Mutations in a nanobody modelled against a Slackia heliotrinireducens leucine-rich repeat protein

The target was a leucine-rich repeat protein from Slackia heliotrinireducens, possibly a single domain of it.

Target sequence: MAPDRKPDIASADPQERELAARDDSLSADALRKASFDADADVRCTVANNPNTPIDALERLARDEDPDVREDAALRSELSARTLTELAADNHYSVRCAVAQNPNTPPEALRLLCDDEDPYVRLYVASHENTPIDVLKRLALSFDAHVRRTAEATLDTVLRAE

Starting nanobody (VHH), numbered sequentially rather than by an antibody scheme: QVQLQESGGGLVQPGGSLRLSCAASGFTGPIYAMGWFRQAPGKEREFVAASQRDLGLINYADSVKGRFTISTDNAKNTVYLQMNSLNSGDTAVYYCAASNNKIISLHRENRFDYWGQGTQVTVSS

Predicted structure:
Amino acid sequence: MAPDRKPDIASADPQERELAARDDSLSADALRKASFDADADVRCTVANNPNTPIDALERLARDEDPDVREDAALRSELSARTLTELAADNHYSVRCAVAQNPNTPPEALRLLCDDEDPYVRLYVASHENTPIDVLKRLALSFDAHVRRTAEATLDTVLRAE
Amino acid sequence: QVQLQESGGGLVQPGGSLRLSCAASGFTGPIYAMGWFRQAPGKEREFVAASQRDLGLINYADSVKGRFTISTDNAKNTVYLQMNSLNSGDTAVYYCAASNNKIISLHRENRFDYWGQGTQVTVSS
Repeated sequence: MAPDRKPDIASADPQERELAARDDSLSADALRKASFDADADVRCTVANNPNTPIDALERLARDEDPDVREDAALRSELSARTLTELAADNHYSVRCAVAQNPNTPPEALRLLCDDEDPYVRLYVASHENTPIDVLKRLALSFDAHVRRTAEATLDTVLRAE
Repeated sequence: QVQLQESGGGLVQPGGSLRLSCAASGFTGPIYAMGWFRQAPGKEREFVAASQRDLGLINYADSVKGRFTISTDNAKNTVYLQMNSLNSGDTAVYYCAASNNKIISLHRENRFDYWGQGTQVTVSS
């Protein structure tokens, strides 16, 4: 049976701080402070906490650790400007997260549609905000998976018209 | 209650094959991703392979590409891992993982909310 004591966000043990950072009842101020934690796993947990304030999320989107940036990039609260900046990230996993964020603007998706990584292109092909001309271009891709995905998205987008 | 049940582990000779399976039960909504992670003694748990239902994405760790094949039976909420050309580096506890969210970094374990208890795979040296 687990101990009755709550994990302490101020603990010297980073694993305890990480567990504490999962708590949905943490205040915005506690989450801001934890967003500067020395341990990247704690910062990742903060990026995934539903109560983390937007200013902390925007900062975590510029974190030195690509896993932290990826977690922040998935948050729908991020600004279009930040999502567009992250579309140029040097880690494919961050660019993949941008391509699947529901609020990613069309201009960021244009940057990503020619990405060297096939998963990034696949996520662009599936995105609702991808411009129709980009979807038509992806539907001509040599990659069959990208091609079929773009065709399916085109069908969905054109029927909604 | 959510449960993931692994099976198919065991002892095998180098170059041999095993097939793991994992059945998920107790989910109230759709399962969007299932996959496999493994942990060798004294090492951190690492990604092996995962499949994402929504986009049909499949991702493999570089160390297993060409030797392992992931597949799914979506009607049974079951994922399989066919492991061929096994070597001693593949000895580990293999964990099944699942997510009912559309989150897509298939190689990261924090994207998976549900975990099995693991099944031992041992490749004799």

The site was mostly helical. It included an acidic patch (Asp67, Glu70, Asp71), neighbouring Asn48, Leu74 and Gln100, and a largely aromatic and hydrophobic surface (Tyr119, Leu122, Tyr123, His145). All structures and effects described here were computed, not measured. Each variant was made from, and compared with, the best design so far, called the parent. Mutated residues belong to the nanobody, and their contact partners to the target.

The first variant combined Leu55→Val in CDR2 with His107→Leu and Arg111→Met in CDR3. Leu55 had packed against Tyr123 and Ser126, with a backbone hydrogen bond to His145. His107 had grazed Tyr92 and Ser93, and Arg111 had formed salt bridges with Glu70 and Asp71. Predicted recognition of the target was far poorer. No reliable pose emerged, and the loss could not be assigned to one mutation.

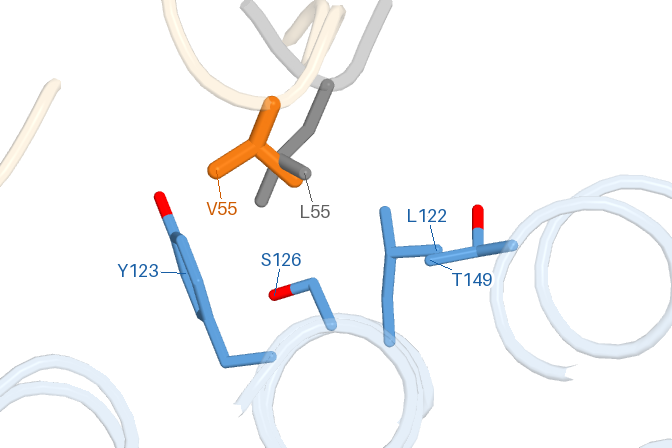
Leu55→Val near target Leu122, Tyr123 and Ser126, with the old side chain in gray, the new one in orange and target residues in blue. Here and below, any dashes link polar atoms that lie close in one sampled model; the text follows the consensus of the predictions, so the two can differ.

Ile58→Glu, Asn59→Ala and Arg108→Ser were made together. The Ile58 backbone had bonded to Tyr119, Asn59 had brushed Tyr92, and Arg108 had formed salt bridges with all three residues of the acidic patch. The variant was predicted to underperform the parent by a wide margin, and its placement was uncertain. Removing a positive charge and adding a negative one may have been unsuited to an acidic site.

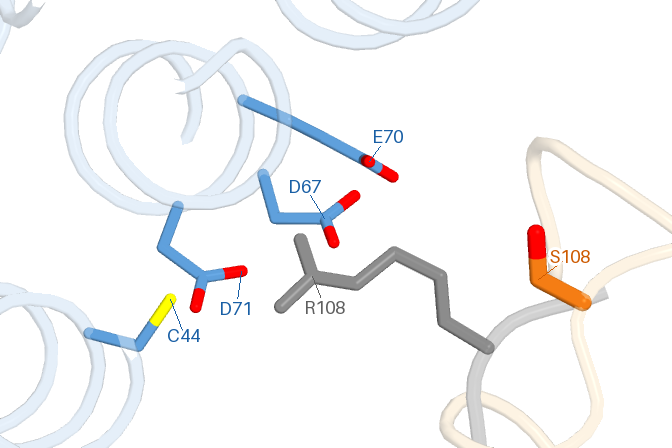
Arg108→Ser beside target Asp67, Glu70 and Asp71.

Ile104→Leu altered a CDR3 residue that packed against Gln100 and Tyr123 and bonded to both through its backbone. The variant was expected to bind more weakly than the parent, and no dependable pose was found. Since the two residues are isomers, side-chain shape probably mattered beyond hydrophobicity.

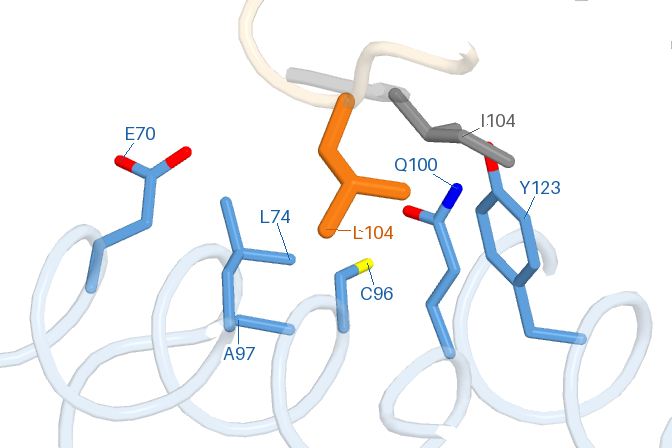
Ile104→Leu among target Leu74, Gln100 and Tyr123.

Ile104→Thr was then paired with Leu57→Thr. Like Ile104, Leu57 had lain against Tyr123, and it also touched Tyr119 and Leu122. The predicted effect on affinity was strongly detrimental. The complex could not be modelled with confidence, plausibly because smaller, more polar side chains covered the hydrophobic surface poorly.

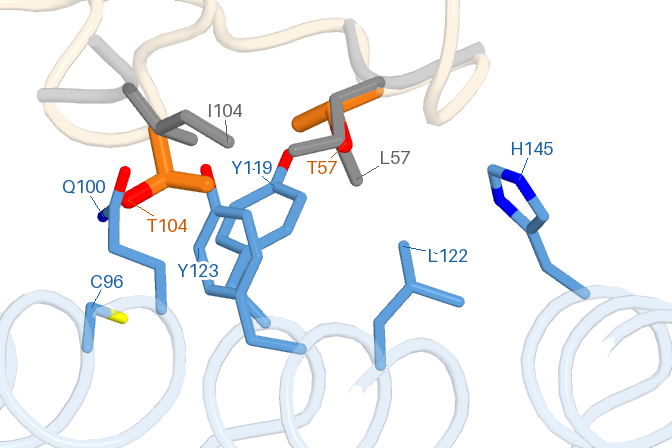
Leu57→Thr and Ile104→Thr, overlaid on the parent's pose, near target Gln100, Tyr119, Leu122 and Tyr123.

Arg111→Gln, on its own, replaced the residue that paired with Glu70 and Asp71. Modelled binding improved, and this variant became the parent. Gln111 formed a hydrogen bond with Asn48. Nanobody His107 gained one with Glu70, while Arg108 lost its bond to the Asp67 backbone. With Arg108 still supplying charge, a neutral amide apparently served better here than a second arginine.

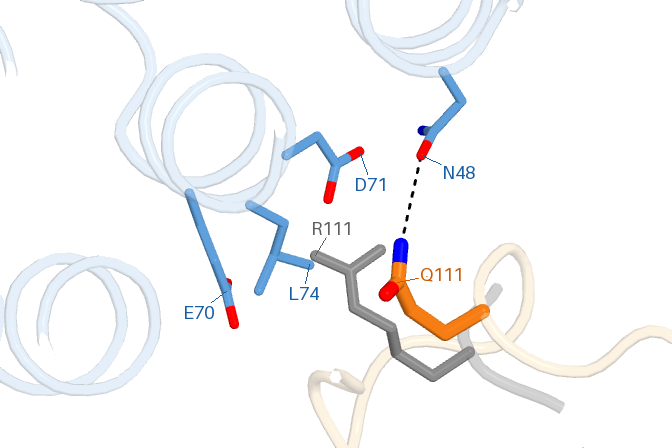
Arg111→Gln beside target Asn48, Glu70 and Asp71.

The next variant carried Leu55→Phe, Ile103→Tyr and Arg108→Asn. Leu55 had rested on Tyr123, Ile103 on Leu74 and Gln100, and Arg108 had formed salt bridges with Asp67 and Asp71. Recognition was computed to be much poorer, with no trustworthy pose. Crowding by the aromatic rings, loss of charge, or both could have been responsible.

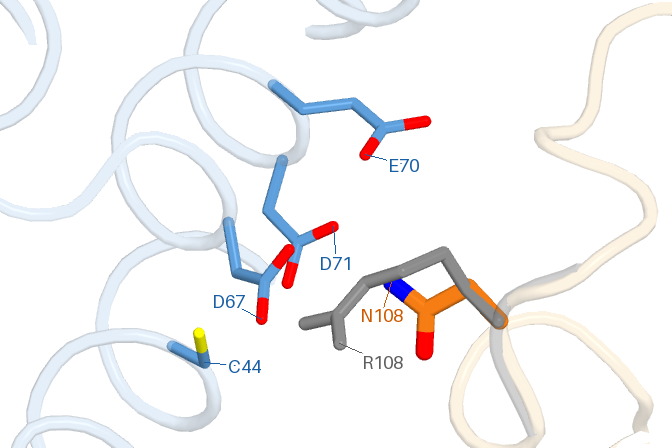
Arg108→Asn, overlaid on the parent's pose, beside target Asp67, Glu70 and Asp71.

Gln111→Met replaced the amide bonded to Asn48 with a nonpolar side chain of similar length. The variant fell short of the parent in the prediction. Met111 packed against Leu74 instead, which suggested that this contact was worth less than the hydrogen bond.

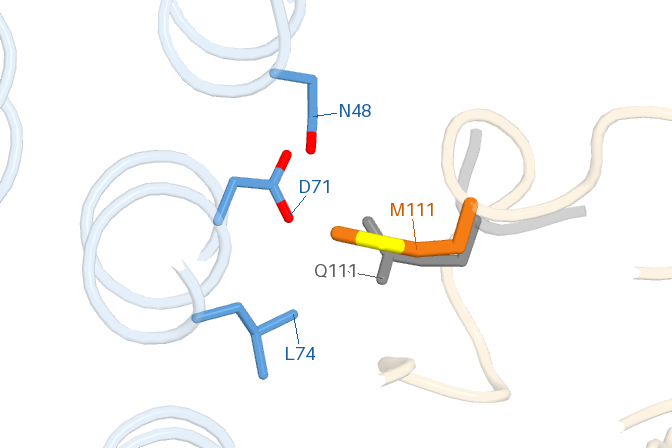
Gln111→Met near target Asn48, Asp71 and Leu74.

Leu55→Gly and Ile103→Met changed the residues lying against Tyr123 and against Leu74 and Gln100, respectively. Binding was expected to be far weaker than the parent's, and the pose was unresolved. Glycine offers no side chain for packing and methionine is longer and more flexible than isoleucine, so either might have loosened the fit.

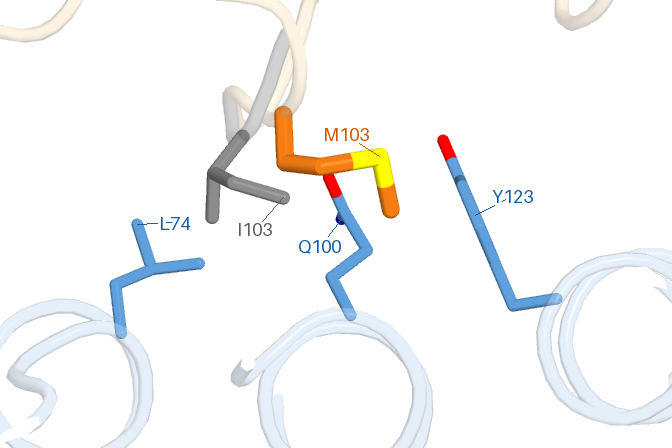
Ile103→Met, overlaid on the parent's pose, near target Leu74, Gln100 and Tyr123.

Leu55→Ser changed only the residue that packed on Tyr123 and bonded through its backbone to His145. Its computed effect on affinity was severely detrimental, and no credible pose remained. Serine retains the same backbone groups, so the hydrophobic side chain was probably needed to hold CDR2 against the target.

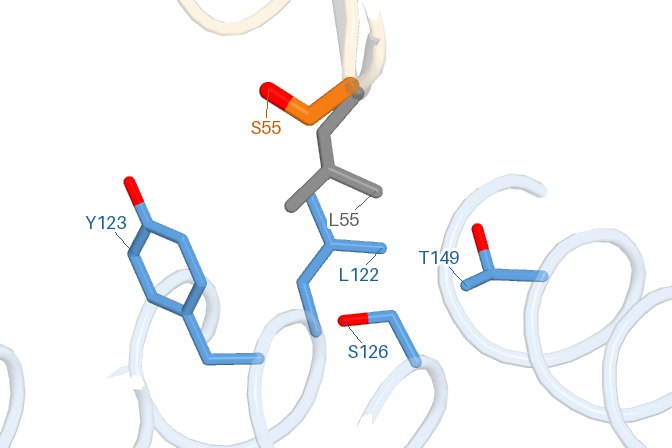
Leu55→Ser, overlaid on the parent's pose, near target Leu122, Tyr123 and Ser126.

Gly56→Ala was combined with Ser105→Gly. Gly56 had only skimmed His145, whereas Ser105 had formed a hydrogen bond with Glu70. Predicted binding was greatly reduced, and the nanobody could not be placed reliably. Loss of the hydroxyl was one possible cause, and altered backbone preferences in either loop were another.

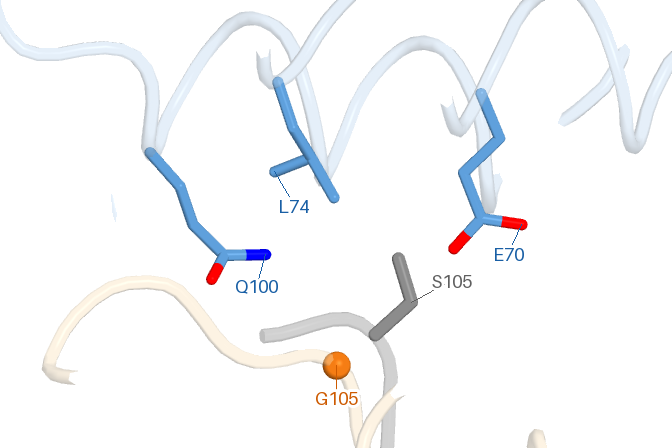
Ser105→Gly near target Glu70, Leu74 and Gln100.

Ile103→Val and Arg108→Lys were introduced together. Ile103 had contacted Leu74 and Gln100, while Arg108 had packed against Asp67 and Glu70 and formed salt bridges with Asp67 and Asp71. Predicted recognition was better, and both mutations were carried forward. Val103 kept both contacts. Lys108 packed against Asp71, retained that salt bridge and restored the bond to the Asp67 backbone, while nanobody Leu55 regained contact with Ser126. Smaller side chains of the same character may have seated more easily, although their contributions were not separated.

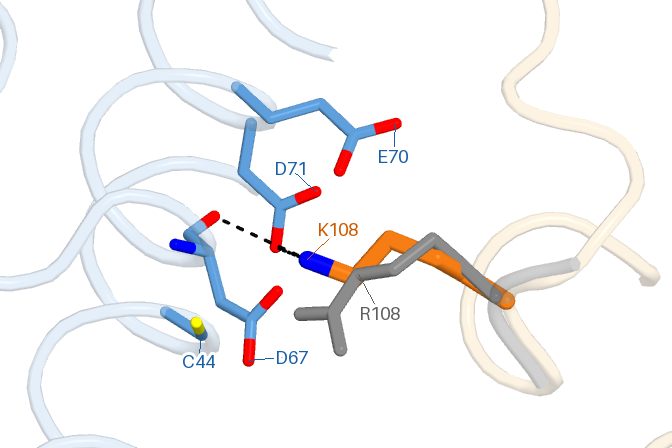
Arg108→Lys beside target Asp67, Glu70 and Asp71.

Leu55→Ile was accompanied by Asn100→Thr and Asp113→Gly in CDR3. Leu55 now touched Leu122, Tyr123 and Ser126, whereas the other two residues had no persistent target contact. The variant was predicted to outperform the parent and replaced it. Ile55 kept Leu122, Tyr123 and the backbone bond to His145, but not Ser126, and Thr100 and Gly113 made no steady contacts. Nanobody Gln52 gained a hydrogen bond to Tyr123, and Lys108 no longer packed on Asp71. These small shifts did not clearly explain the gain.

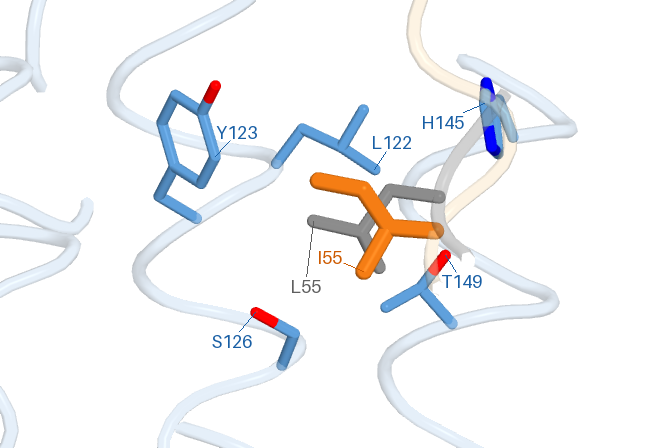
Leu55→Ile among target Leu122, Tyr123, Ser126 and His145.

Ile55→Gln and Ile58→Val altered the residue packed against Leu122 and Tyr123 and the one whose backbone bonded to Tyr119. The variant was modelled as binding more weakly than the parent. Val58 preserved its bond, but Gln55 kept only Tyr123, losing Leu122 and the bond to His145. Polarity at position 55 was therefore the likelier cause.

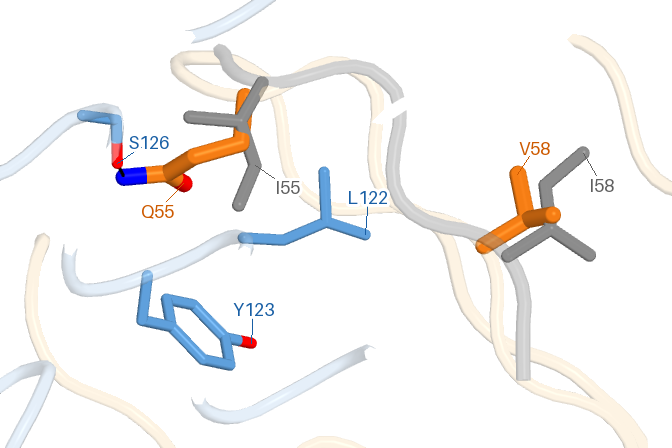
Ile55→Gln and Ile58→Val, with target Leu122, Tyr123 and Ser126.

Asn59→Leu, Ile104→Ser and Gln111→Tyr were tested jointly. Asn59 had lain against Tyr119, the Ile104 backbone had bonded to Gln100, and Gln111 had bonded to Asn48. The expected effect on affinity was highly detrimental, with no well-defined pose. This agreed with the earlier losses on replacing Ile104 or Gln111, without isolating either.

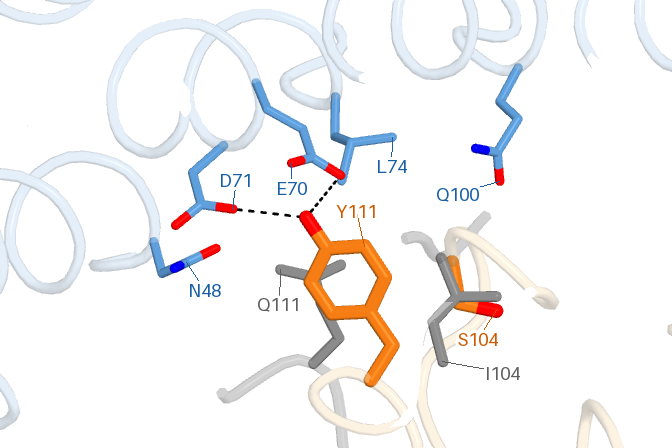
Ile104→Ser and Gln111→Tyr near target Asn48, Leu74 and Gln100.

Ser105→Asp put a carboxylate in place of the hydroxyl bonded to Glu70. Computed binding fell sharply, and no reliable pose was obtained. Aspartate lacks serine's side-chain hydrogen-bond donor and would probably be repelled by Glu70.

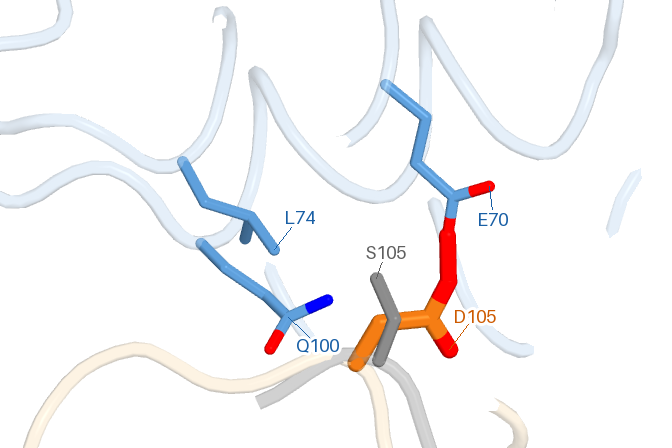
Ser105→Asp near target Glu70, Leu74 and Gln100.

The best design carried Leu55→Ile, Asn100→Thr, Ile103→Val, Arg108→Lys, Arg111→Gln and Asp113→Gly. It was predicted to bind far better than the starting nanobody, with moderate confidence in the interface.

Final sequence: QVQLQESGGGLVQPGGSLRLSCAASGFTGPIYAMGWFRQAPGKEREFVAASQRDIGLINYADSVKGRFTISTDNAKNTVYLQMNSLNSGDTAVYYCAASTNKVISLHKENQFGYWGQGTQVTVSS

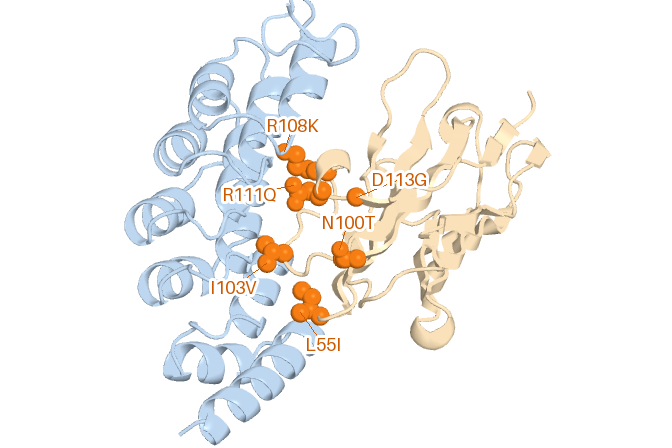
The final complex, with the target in pale blue, the nanobody in pale orange and side chains that differ from the start as orange spheres.

Overall, the predictions favored aliphatic side chains, Ile55 and Leu57, on the target's Tyr119, Leu122 and Tyr123 surface, supported by hydrogen bonds from Gln52 and the backbones of residues 55 and 58. In CDR3 they favored compact, branched Val103 and Ile104 beside target Gln100. The acidic patch was best met by one positive charge, Lys108, and by the hydrogen-bond donors Ser105, His107 and Asn110, with Gln111 reaching target Asn48. They disfavored small or polar residues at position 55, replacement of Ile104 even by leucine, a negative charge at 105, and arginine or methionine in place of Gln111. Removing the charge at 108 also appeared unfavorable, although it was tested only alongside other mutations.